Here a nanobody, a single antibody domain of 125 residues, is modified step by step to sit better on a toxin from Pseudomonadota. Everything reported about structure or outcome is a computed prediction; none of it has been measured at the bench. Both chains are numbered sequentially from their first residue.

Target toxin: MPASKRLRISGPARTDLAAIGKYTEREWGADQKRKYLDCIRQCLKSLAQNPALGMHRDDIDQGLKSHPVERHMIFYRESVNEIVIVRILHQSMDVEVNGARS

Starting nanobody: EVQLLESGGGLVQPGGSLRLSCAASGRASSISAYGWFRQAPGKGREFVATIAVGIPYTYYGDSVKGRFTISRDNSKNTAYLQMNSLRAEDTAVYYCAAAVKVRLYPTRPESYDYWGQGTQVTVSS

Modelled complex:
């Protein structure tokens, strides 16, 4: 079994996590914020251990993968030694397809 | 169809402040996020800041973090950029941009569907 890949969280994804935390705390309190973010954190760790778990999302951007966690979708890329978390977006969000190219 | 109009640019001394406005019209209710970009002579457009509509999401470029603040007035379809502690390297044409779908890459100009004409900011002693 290959070792877990390095987990890197992009700036926009860090901001996504902060926004999720603020919203969850406002709506359901600090205990639910902690539980929800812990759930996301565990899912990120699982993806670093097995990046093949995600769905291919070349329809959005070449080489992109996605994987659900609770009410959110993790978007990430895999390279030889790391996975990069690109965004963590609510499942209801309509992500721009093929709009990343100009 | 969304139209964006920037205002508030001008000449300011180093260390000074300016507030830029971006008024959206047309189908402005369709906007999911506003962005600010800037372009100095001979350079490409540099990401400055973005703010999402409806969620508490703001994100800043490294060169302006801590000095600039992006905000919105929900009732006016208007985004703002408060620029404090201005430096000579902040001299540029500042463009407002808007996206109608959630952006995968919010720092890329290609993620924005509509653009304003720009407003000049000049920081000079």
């Amino acid at each position: 079994m290959p070792a877990s890949k390095r987990l890197r969280i992009s700036g926009p994804a860090r901001t996504d996590l902060a926004a999720i935390g603020k919203y969850t705390e406002r709506e359901w309190g600090a205990d639910q914020k902690r539980k929800y973010l812990d759930c996301i954190r565990q899912c990120l760790k699982s993806l670093a251990q097995n990046p093949a778990l995600g769905m291919h999302r070349d329809d959005i951007d070449q080489g992109l993968k996605s994987h659900p966690v609770e009410r959110h979708m993790i978007f990430y890329r895999e390279s030889v030694n790391e996975i990069v978390i690109v965004r963590i977006l609510h499942q209801s969000m309509d992500v721009e397809v093929n709009g990343a190219r100009s | 169809e969304v139209q964006l109009l920037e205002s508030g640019g001008g000449l300011v001394q180093p260390g000074g402040s300016l507030r830029l406005s971006c008024a959206a019209s047309g189908r402005a209710s369709s906007i999911s996020a506003y962005g600010w970009f800037r372009q100095a002579p001979g350079k490409g457009r540099e990401f400055v800041a973005t703010i999402a509509v409806g969620i508490p999401y703001t994100y800043y470029g490294d060169s302006v973090k801590g000095r600039f603040t992006i905000s919105r007035d929900n009732s006016k379809n208007t985004a703002y950029l408060q620029m404090n502690s201005l430096r000579a390297e902040d001299t540029a044409v500042y463009y407002c941009a808007a996206a109608v779908k959630v952006r995968l890459y919010p720092t890329r100009p290609e993620s924005y569907d509509y653009w304003g004409q720009g407003t000049q900011v000049t920081v000079s002693s």

In the predicted complex, the starting design reaches the toxin through two of its recognition loops, CDR2 and CDR3. From CDR2, the side chain of Tyr57 hydrogen-bonds to the backbone of the toxin's Pro12 and rests against Thr15 and Asp16, while Tyr59 covers Gly11, Pro12 and Thr15. CDR3 supplies the rest. Lys101 lies against Glu96, and Val102 touches Leu89 and Met93 while pairing backbone to backbone with Asp94 and Glu96. The backbone of Arg103 hydrogen-bonds to Arg87. Leu104 nestles among Leu64, Phe75, Val86, Arg87 and Val95. Tyr105 hydrogen-bonds to Asp61 and Arg77 and also lies against Val86, and Pro106 meets Pro12. Each step below is compared with the best design so far.

## Step 1: positions 57 and 101

The swaps are p.Tyr57Thr in CDR2 and p.Lys101Arg in CDR3. Together they come out far behind in the prediction, and the starting design stays the best so far. Tyr57 had held Pro12, Thr15 and Asp16, and Lys101 had touched Glu96; the model finds no reliable placement for the variant, so no new contacts can be read. Threonine is much smaller than tyrosine and has no ring, which probably costs contact area. Arginine keeps the positive charge, but the pair cannot be separated.

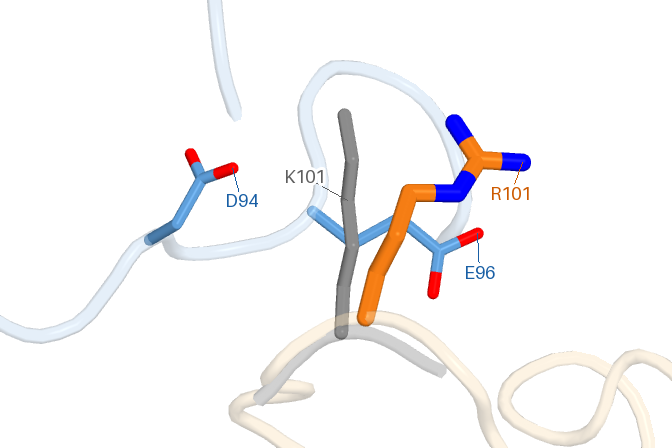
Close-up of p.Lys101Arg laid onto the earlier design's pose, with the old side chain gray, the new one orange, and the toxin's Asp94 and Glu96 blue. In every panel, a dashed line is a polar contact in that particular model; the text counts only contacts that most of the models share.

## Step 2: positions 59 and 103

Next come p.Tyr59Val in CDR2 and p.Arg103Tyr in CDR3. The prediction puts this pair behind, so neither swap is kept. Tyr59 had covered the toxin's Gly11, Pro12 and Thr15, and Arg103 had contributed a backbone hydrogen bond to Arg87. The variant's binding arrangement is too uncertain to show what replaces them. The smaller, ringless valine likely covers less of the Pro12 surface, though the change at 103 may matter as much.

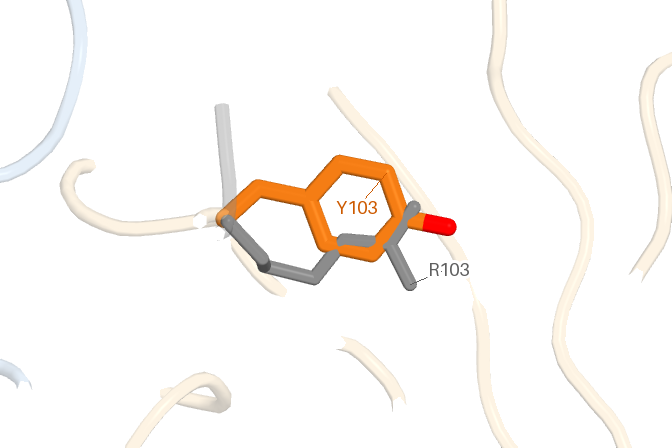
Close-up of p.Arg103Tyr laid onto the earlier design's pose, where no toxin residue is close enough to be drawn.

## Step 3: positions 105 and 110

This step combines p.Tyr105Asp and p.Glu110Asp, both in CDR3. It is a predicted loss, and the starting design remains the reference. Tyr105 had hydrogen-bonded to the toxin's Asp61 and Arg77 and rested on Val86, whereas Glu110 had no lasting contact with the toxin. The modelled complex is no longer trustworthy in detail. An aspartate at 105 would bring negative charge near Asp61 and give up the aromatic ring, a plausible source of the loss.

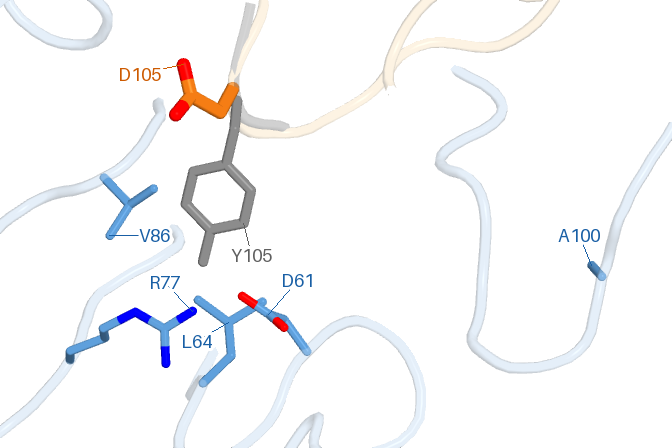
Close-up of p.Tyr105Asp with the toxin's Asp61, Leu64, Arg77, Val86 and Ala100.

## Step 4: positions 56 and 105

The swaps are p.Pro56Lys in CDR2 and p.Tyr105Val in CDR3. A large predicted loss follows, and the best design so far is unchanged. Pro56 had only grazed the toxin's Ala19, while Tyr105 had its hydrogen bonds to Asp61 and Arg77. No dependable pose emerges for the variant. Valine cannot make side-chain hydrogen bonds, which may explain part of the drop; how much the lysine at 56 adds is unknown.

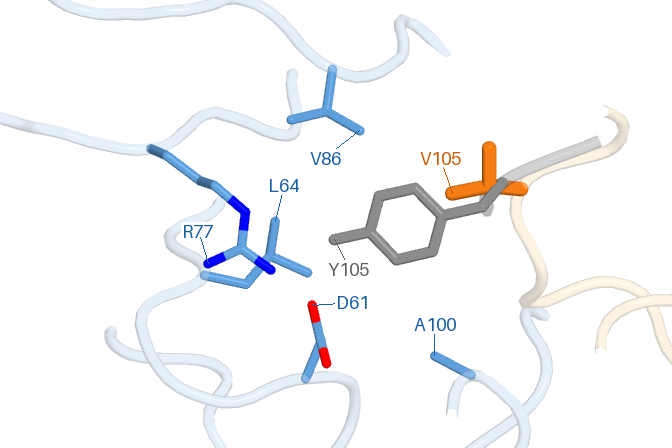
Close-up of p.Tyr105Val laid onto the earlier design's pose, with the toxin's Asp61, Leu64, Arg77, Val86 and Ala100.

## Step 5: position 104

A single swap, p.Leu104Met, is made in the middle of CDR3. It comes out ahead in the prediction and becomes the best design so far. Leu104 had touched the toxin's Leu64, Phe75, Val86, Arg87 and Val95. Met104 keeps all of these but Val95 and adds Ile60. The longer, flexible and still greasy side chain probably suits this largely nonpolar patch.

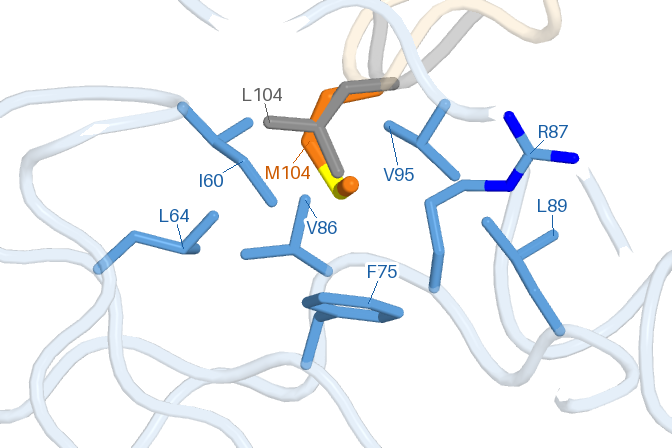
Close-up of p.Leu104Met with the toxin's Ile60, Leu64, Phe75, Val86, Arg87, Leu89 and Val95.

## Step 6: positions 103 and 105

Two neighbors in CDR3 change here: p.Arg103Trp and p.Tyr105Phe. The pair falls far behind in the prediction, and the Met104 design stands. In that design Arg103 makes a salt bridge with the toxin's Glu96 as well as its backbone hydrogen bond to Arg87, and Tyr105 bonds to Asp61 and Arg77. The variant yields no interface firm enough to read. Tryptophan lacks the charge for the salt bridge and phenylalanine lacks tyrosine's hydroxyl, so lost polar contacts are a likely cause, with the shares of the two swaps unresolved.

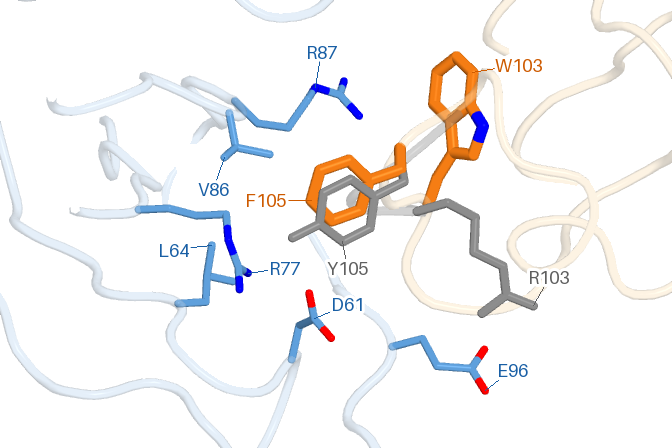
Close-up of p.Arg103Trp and p.Tyr105Phe laid onto the earlier design's pose, with the toxin's Asp61, Leu64, Arg77, Val86, Arg87 and Glu96.

## Step 7: position 58

The only swap is p.Thr58His in CDR2. It comes out behind in the prediction and is dropped. Thr58 grazes the toxin's Thr15, and His58 does no more. The differences lie elsewhere: Tyr57 loses its hydrogen bond to the backbone of Pro12, Lys101 leaves Asp94, and Val102 loses its backbone pairing with Asp94. In return, Arg103 reaches Asn98, and Met104 gains Val95 and a backbone hydrogen bond to Arg87. The bulkier histidine may disturb its neighbors, but the contacts do not prove it.

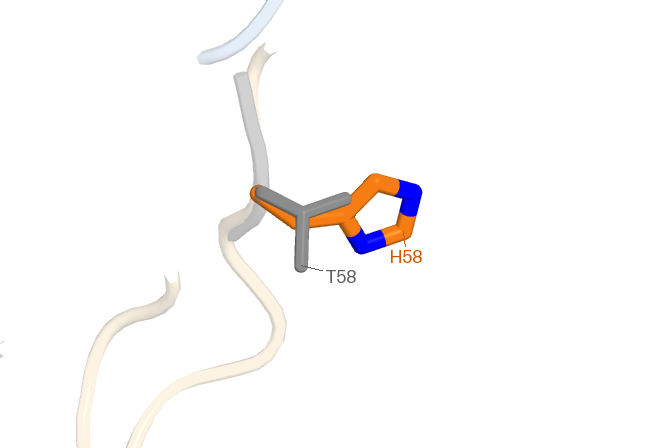
Close-up of p.Thr58His, where no toxin residue is close enough to be drawn.

## Step 8: positions 57 and 110

Now p.Tyr57Phe in CDR2 is paired with p.Glu110Arg in CDR3. The result is a predicted gain, and both swaps are carried forward. Phe57 gives up tyrosine's hydrogen bond to the Pro12 backbone, yet still rests on the toxin's Pro12, Thr15 and Asp16 and now also reaches Arg87. Position 110 has no lasting contact before or after. Keeping the aromatic ring probably preserves most of what matters at 57, although a contribution from Arg110 cannot be ruled out.

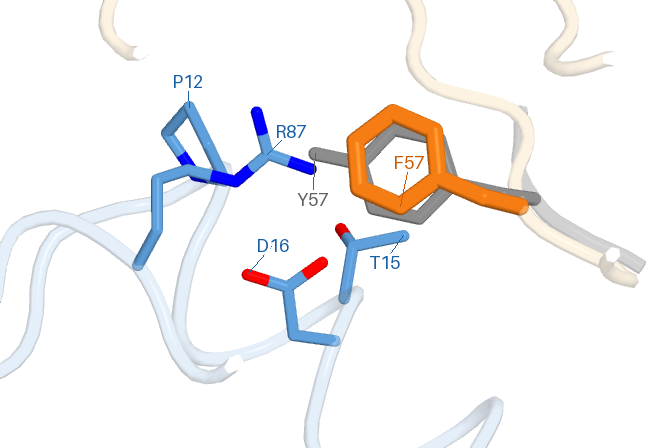
Close-up of p.Tyr57Phe with the toxin's Pro12, Thr15, Asp16 and Arg87.

## Step 9: positions 106 and 113

The swaps p.Pro106Ile and p.Asp113Pro both fall in CDR3. Together they come out ahead in the prediction, and this version becomes the best design so far. Ile106 touches the toxin's Pro12 just as Pro106 did, and position 113 stays clear of the toxin throughout. Elsewhere, Pro56 picks up Lys22 while Phe57 lets go of Pro12. These modest shifts do not account for the gain, nor do they show which swap brings it.

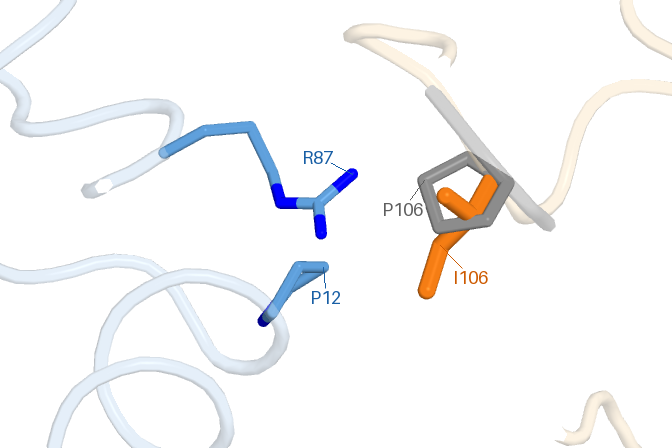
Close-up of p.Pro106Ile with the toxin's Pro12 and Arg87.

## Step 10: position 56

One swap is tested in CDR2, p.Pro56Gly. The prediction places it behind, so proline stays. Pro56 rests on the toxin's Ala19 and Lys22; Gly56 has no lasting contact, and Phe57 next door loses Arg87. With no side chain, glycine leaves nothing to cover this spot, which is the likely reason for the loss.

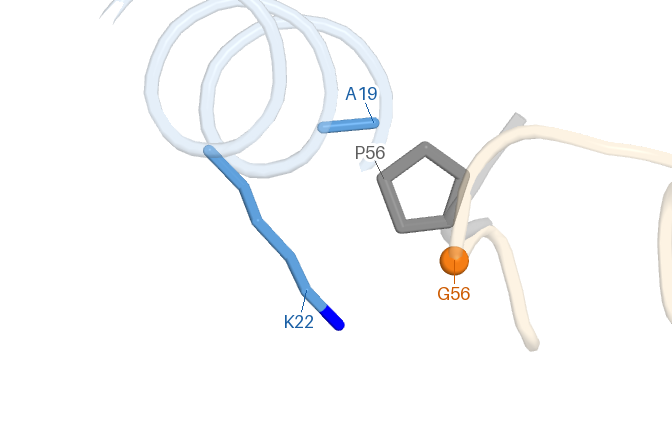
Close-up of p.Pro56Gly with the toxin's Ala19 and Lys22.

## Step 11: position 55

The neighboring CDR2 residue changes through p.Ile55Gly. This too is a predicted loss, and the step 9 design is retained. Ile55 lies against the toxin's Met93, a contact between two nonpolar side chains that vanishes with glycine. Losing that greasy contact is the simplest inference.

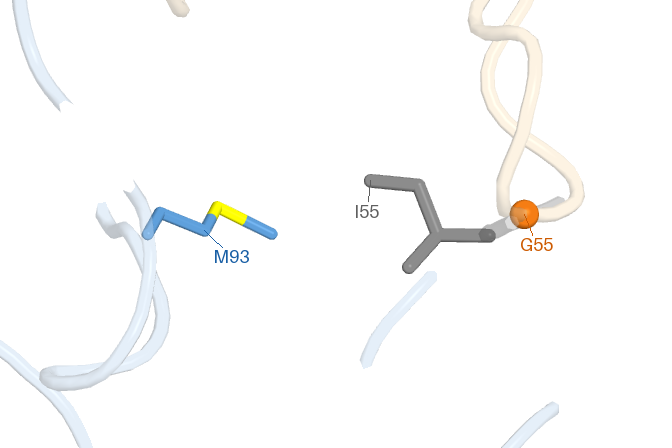
Close-up of p.Ile55Gly with the toxin's Met93.

## Step 12: position 57

Position 57 is revisited with p.Phe57Lys alone. It comes out far behind in the prediction, and Phe57 remains. The phenylalanine rests on the toxin's Thr15, Asp16 and Arg87; with lysine, the model no longer settles on a credible interface. A flexible, charged chain in place of an aromatic ring seems poorly suited here, even with Asp16 nearby.

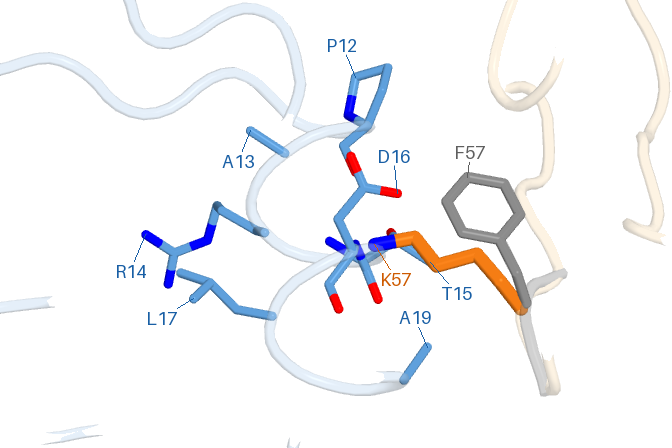
Close-up of p.Phe57Lys laid onto the earlier design's pose, with the toxin's Pro12, Ala13, Arg14, Thr15, Asp16, Leu17 and Ala19.

## Step 13: positions 99 and 102

In CDR3, p.Ala99Ser is joined by p.Val102Phe. The pair comes out behind in the prediction and is not kept. Val102 touches the toxin's Leu89, Met93, Asp94 and Val95; Phe102 holds only Met93, though the backbone pairing with Asp94 and Glu96 survives. Lys101 gains salt bridges to Asp94 and Glu96, and Met104 gains backbone pairing with Glu96, but Phe57 loses Arg87 and Arg103 no longer rests on Glu96. Phenylalanine may simply be too large for the place valine fills. Position 99 has no lasting contact in either version.

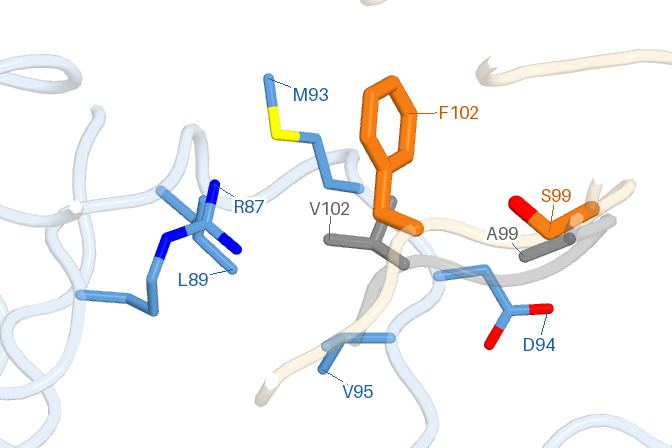
Close-up of p.Val102Phe and p.Ala99Ser with the toxin's Arg87, Leu89, Met93, Asp94 and Val95.

## Step 14: positions 106 and 111

Here p.Ile106Pro restores the starting residue, alongside p.Ser111Ala. The outcome is a predicted loss, and Ile106 stays. Pro106 still meets the toxin's Pro12, Phe57 regains its own contact there, and position 111 touches nothing lasting before or after. The contacts offer no explanation for the drop.

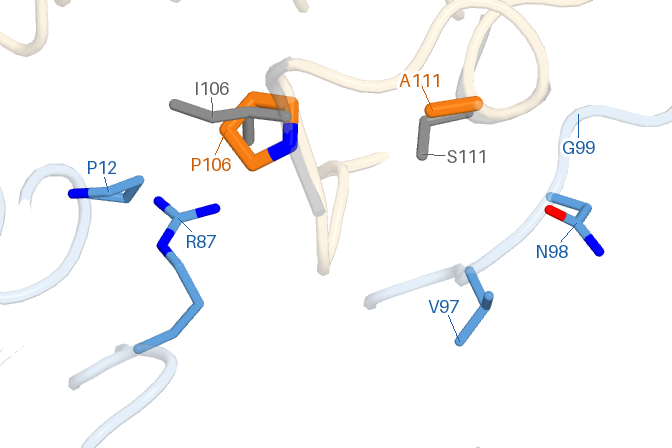
Close-up of p.Ile106Pro and p.Ser111Ala with the toxin's Pro12, Arg87, Val97, Asn98 and Gly99.

## Step 15: positions 57 and 101

This step brings together p.Phe57Arg and p.Lys101Ser. The two land far behind in the prediction, leaving the best design so far in place. Phe57 covers Thr15, Asp16 and Arg87 on the toxin, and Lys101 lies against Asp94 and Glu96. What the variant does instead cannot be read with any confidence. Arginine would put a positive charge near the toxin's Arg87, and serine would remove one beside two acids; either could hurt, and the pair does not say which does.

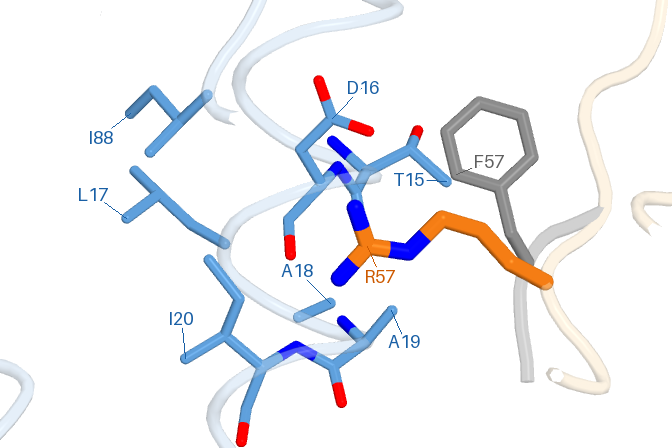
Close-up of p.Phe57Arg laid onto the earlier design's pose, with the toxin's Thr15, Asp16, Leu17, Ala18, Ala19, Ile20 and Ile88.

## Step 16: position 101

A lone swap, p.Lys101Asn, is made in CDR3. It is a large predicted loss, and lysine is retained. Lys101 sits against the toxin's acidic Asp94 and Glu96, and the model gives no dependable interface once it is replaced. Asparagine is polar but uncharged, so the missing positive charge is the probable reason.

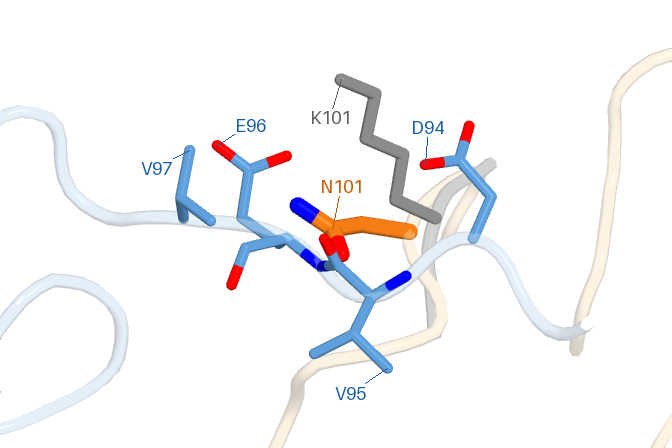
Close-up of p.Lys101Asn laid onto the earlier design's pose, with the toxin's Asp94, Val95, Glu96 and Val97.

## The best design overall

The version from step 9 finishes as the overall best, far ahead of the starting design in the prediction. It carries p.Tyr57Phe, p.Leu104Met, p.Pro106Ile, p.Glu110Arg and p.Asp113Pro.

Final nanobody: EVQLLESGGGLVQPGGSLRLSCAASGRASSISAYGWFRQAPGKGREFVATIAVGIPFTYYGDSVKGRFTISRDNSKNTAYLQMNSLRAEDTAVYYCAAAVKVRMYITRPRSYPYWGQGTQVTVSS

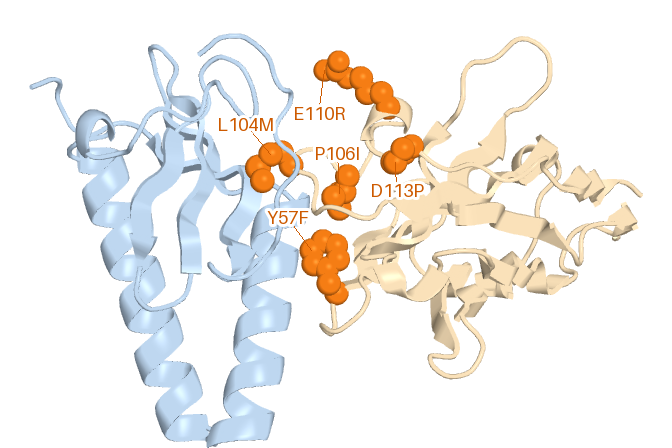
The whole final complex, with the toxin pale blue, the nanobody pale orange, and the side chains that differ from the start shown as orange spheres.

## What this target wants from a binder

The predictions favor an aromatic residue at binder position 57, against the toxin's Thr15, Asp16 and Arg87. Phenylalanine does well there, while lysine alone fails badly; threonine and arginine also fare poorly, though each arrives with a second swap. Beside it, Ile55 against Met93 and Pro56 against Ala19 and Lys22 are worth keeping, since glycine at either position is a predicted loss. Tyr59 and Thr58 also look best left alone, with less certainty for Tyr59 because its only test is paired.

In CDR3, position 101 calls for a positive charge facing the toxin's Asp94 and Glu96. Lysine is the safe choice: asparagine loses heavily on its own, and arginine is never tested alone. Position 104 favors a long, flexible, nonpolar side chain, with methionine ahead of leucine against Leu64, Phe75 and Val86. Valine at 102 appears to suit its place better than phenylalanine, and Arg103 pairs well with Glu96. Tyr105, with its hydrogen bonds to Asp61 and Arg77, does better than aspartate, valine or phenylalanine. Every test at 102, 103 and 105 includes another swap, so those lessons are tentative.

Isoleucine at 106 is on the favored side both when it arrives and when it is removed, but always with a companion swap and without a contact that explains it. Arg110 and Pro113 likewise come with predicted gains, yet neither touches the toxin lastingly, so their own value remains open. What the predictions most clearly advise against is removing the ring at 57, the charge at 101, or the side chains at 55 and 56.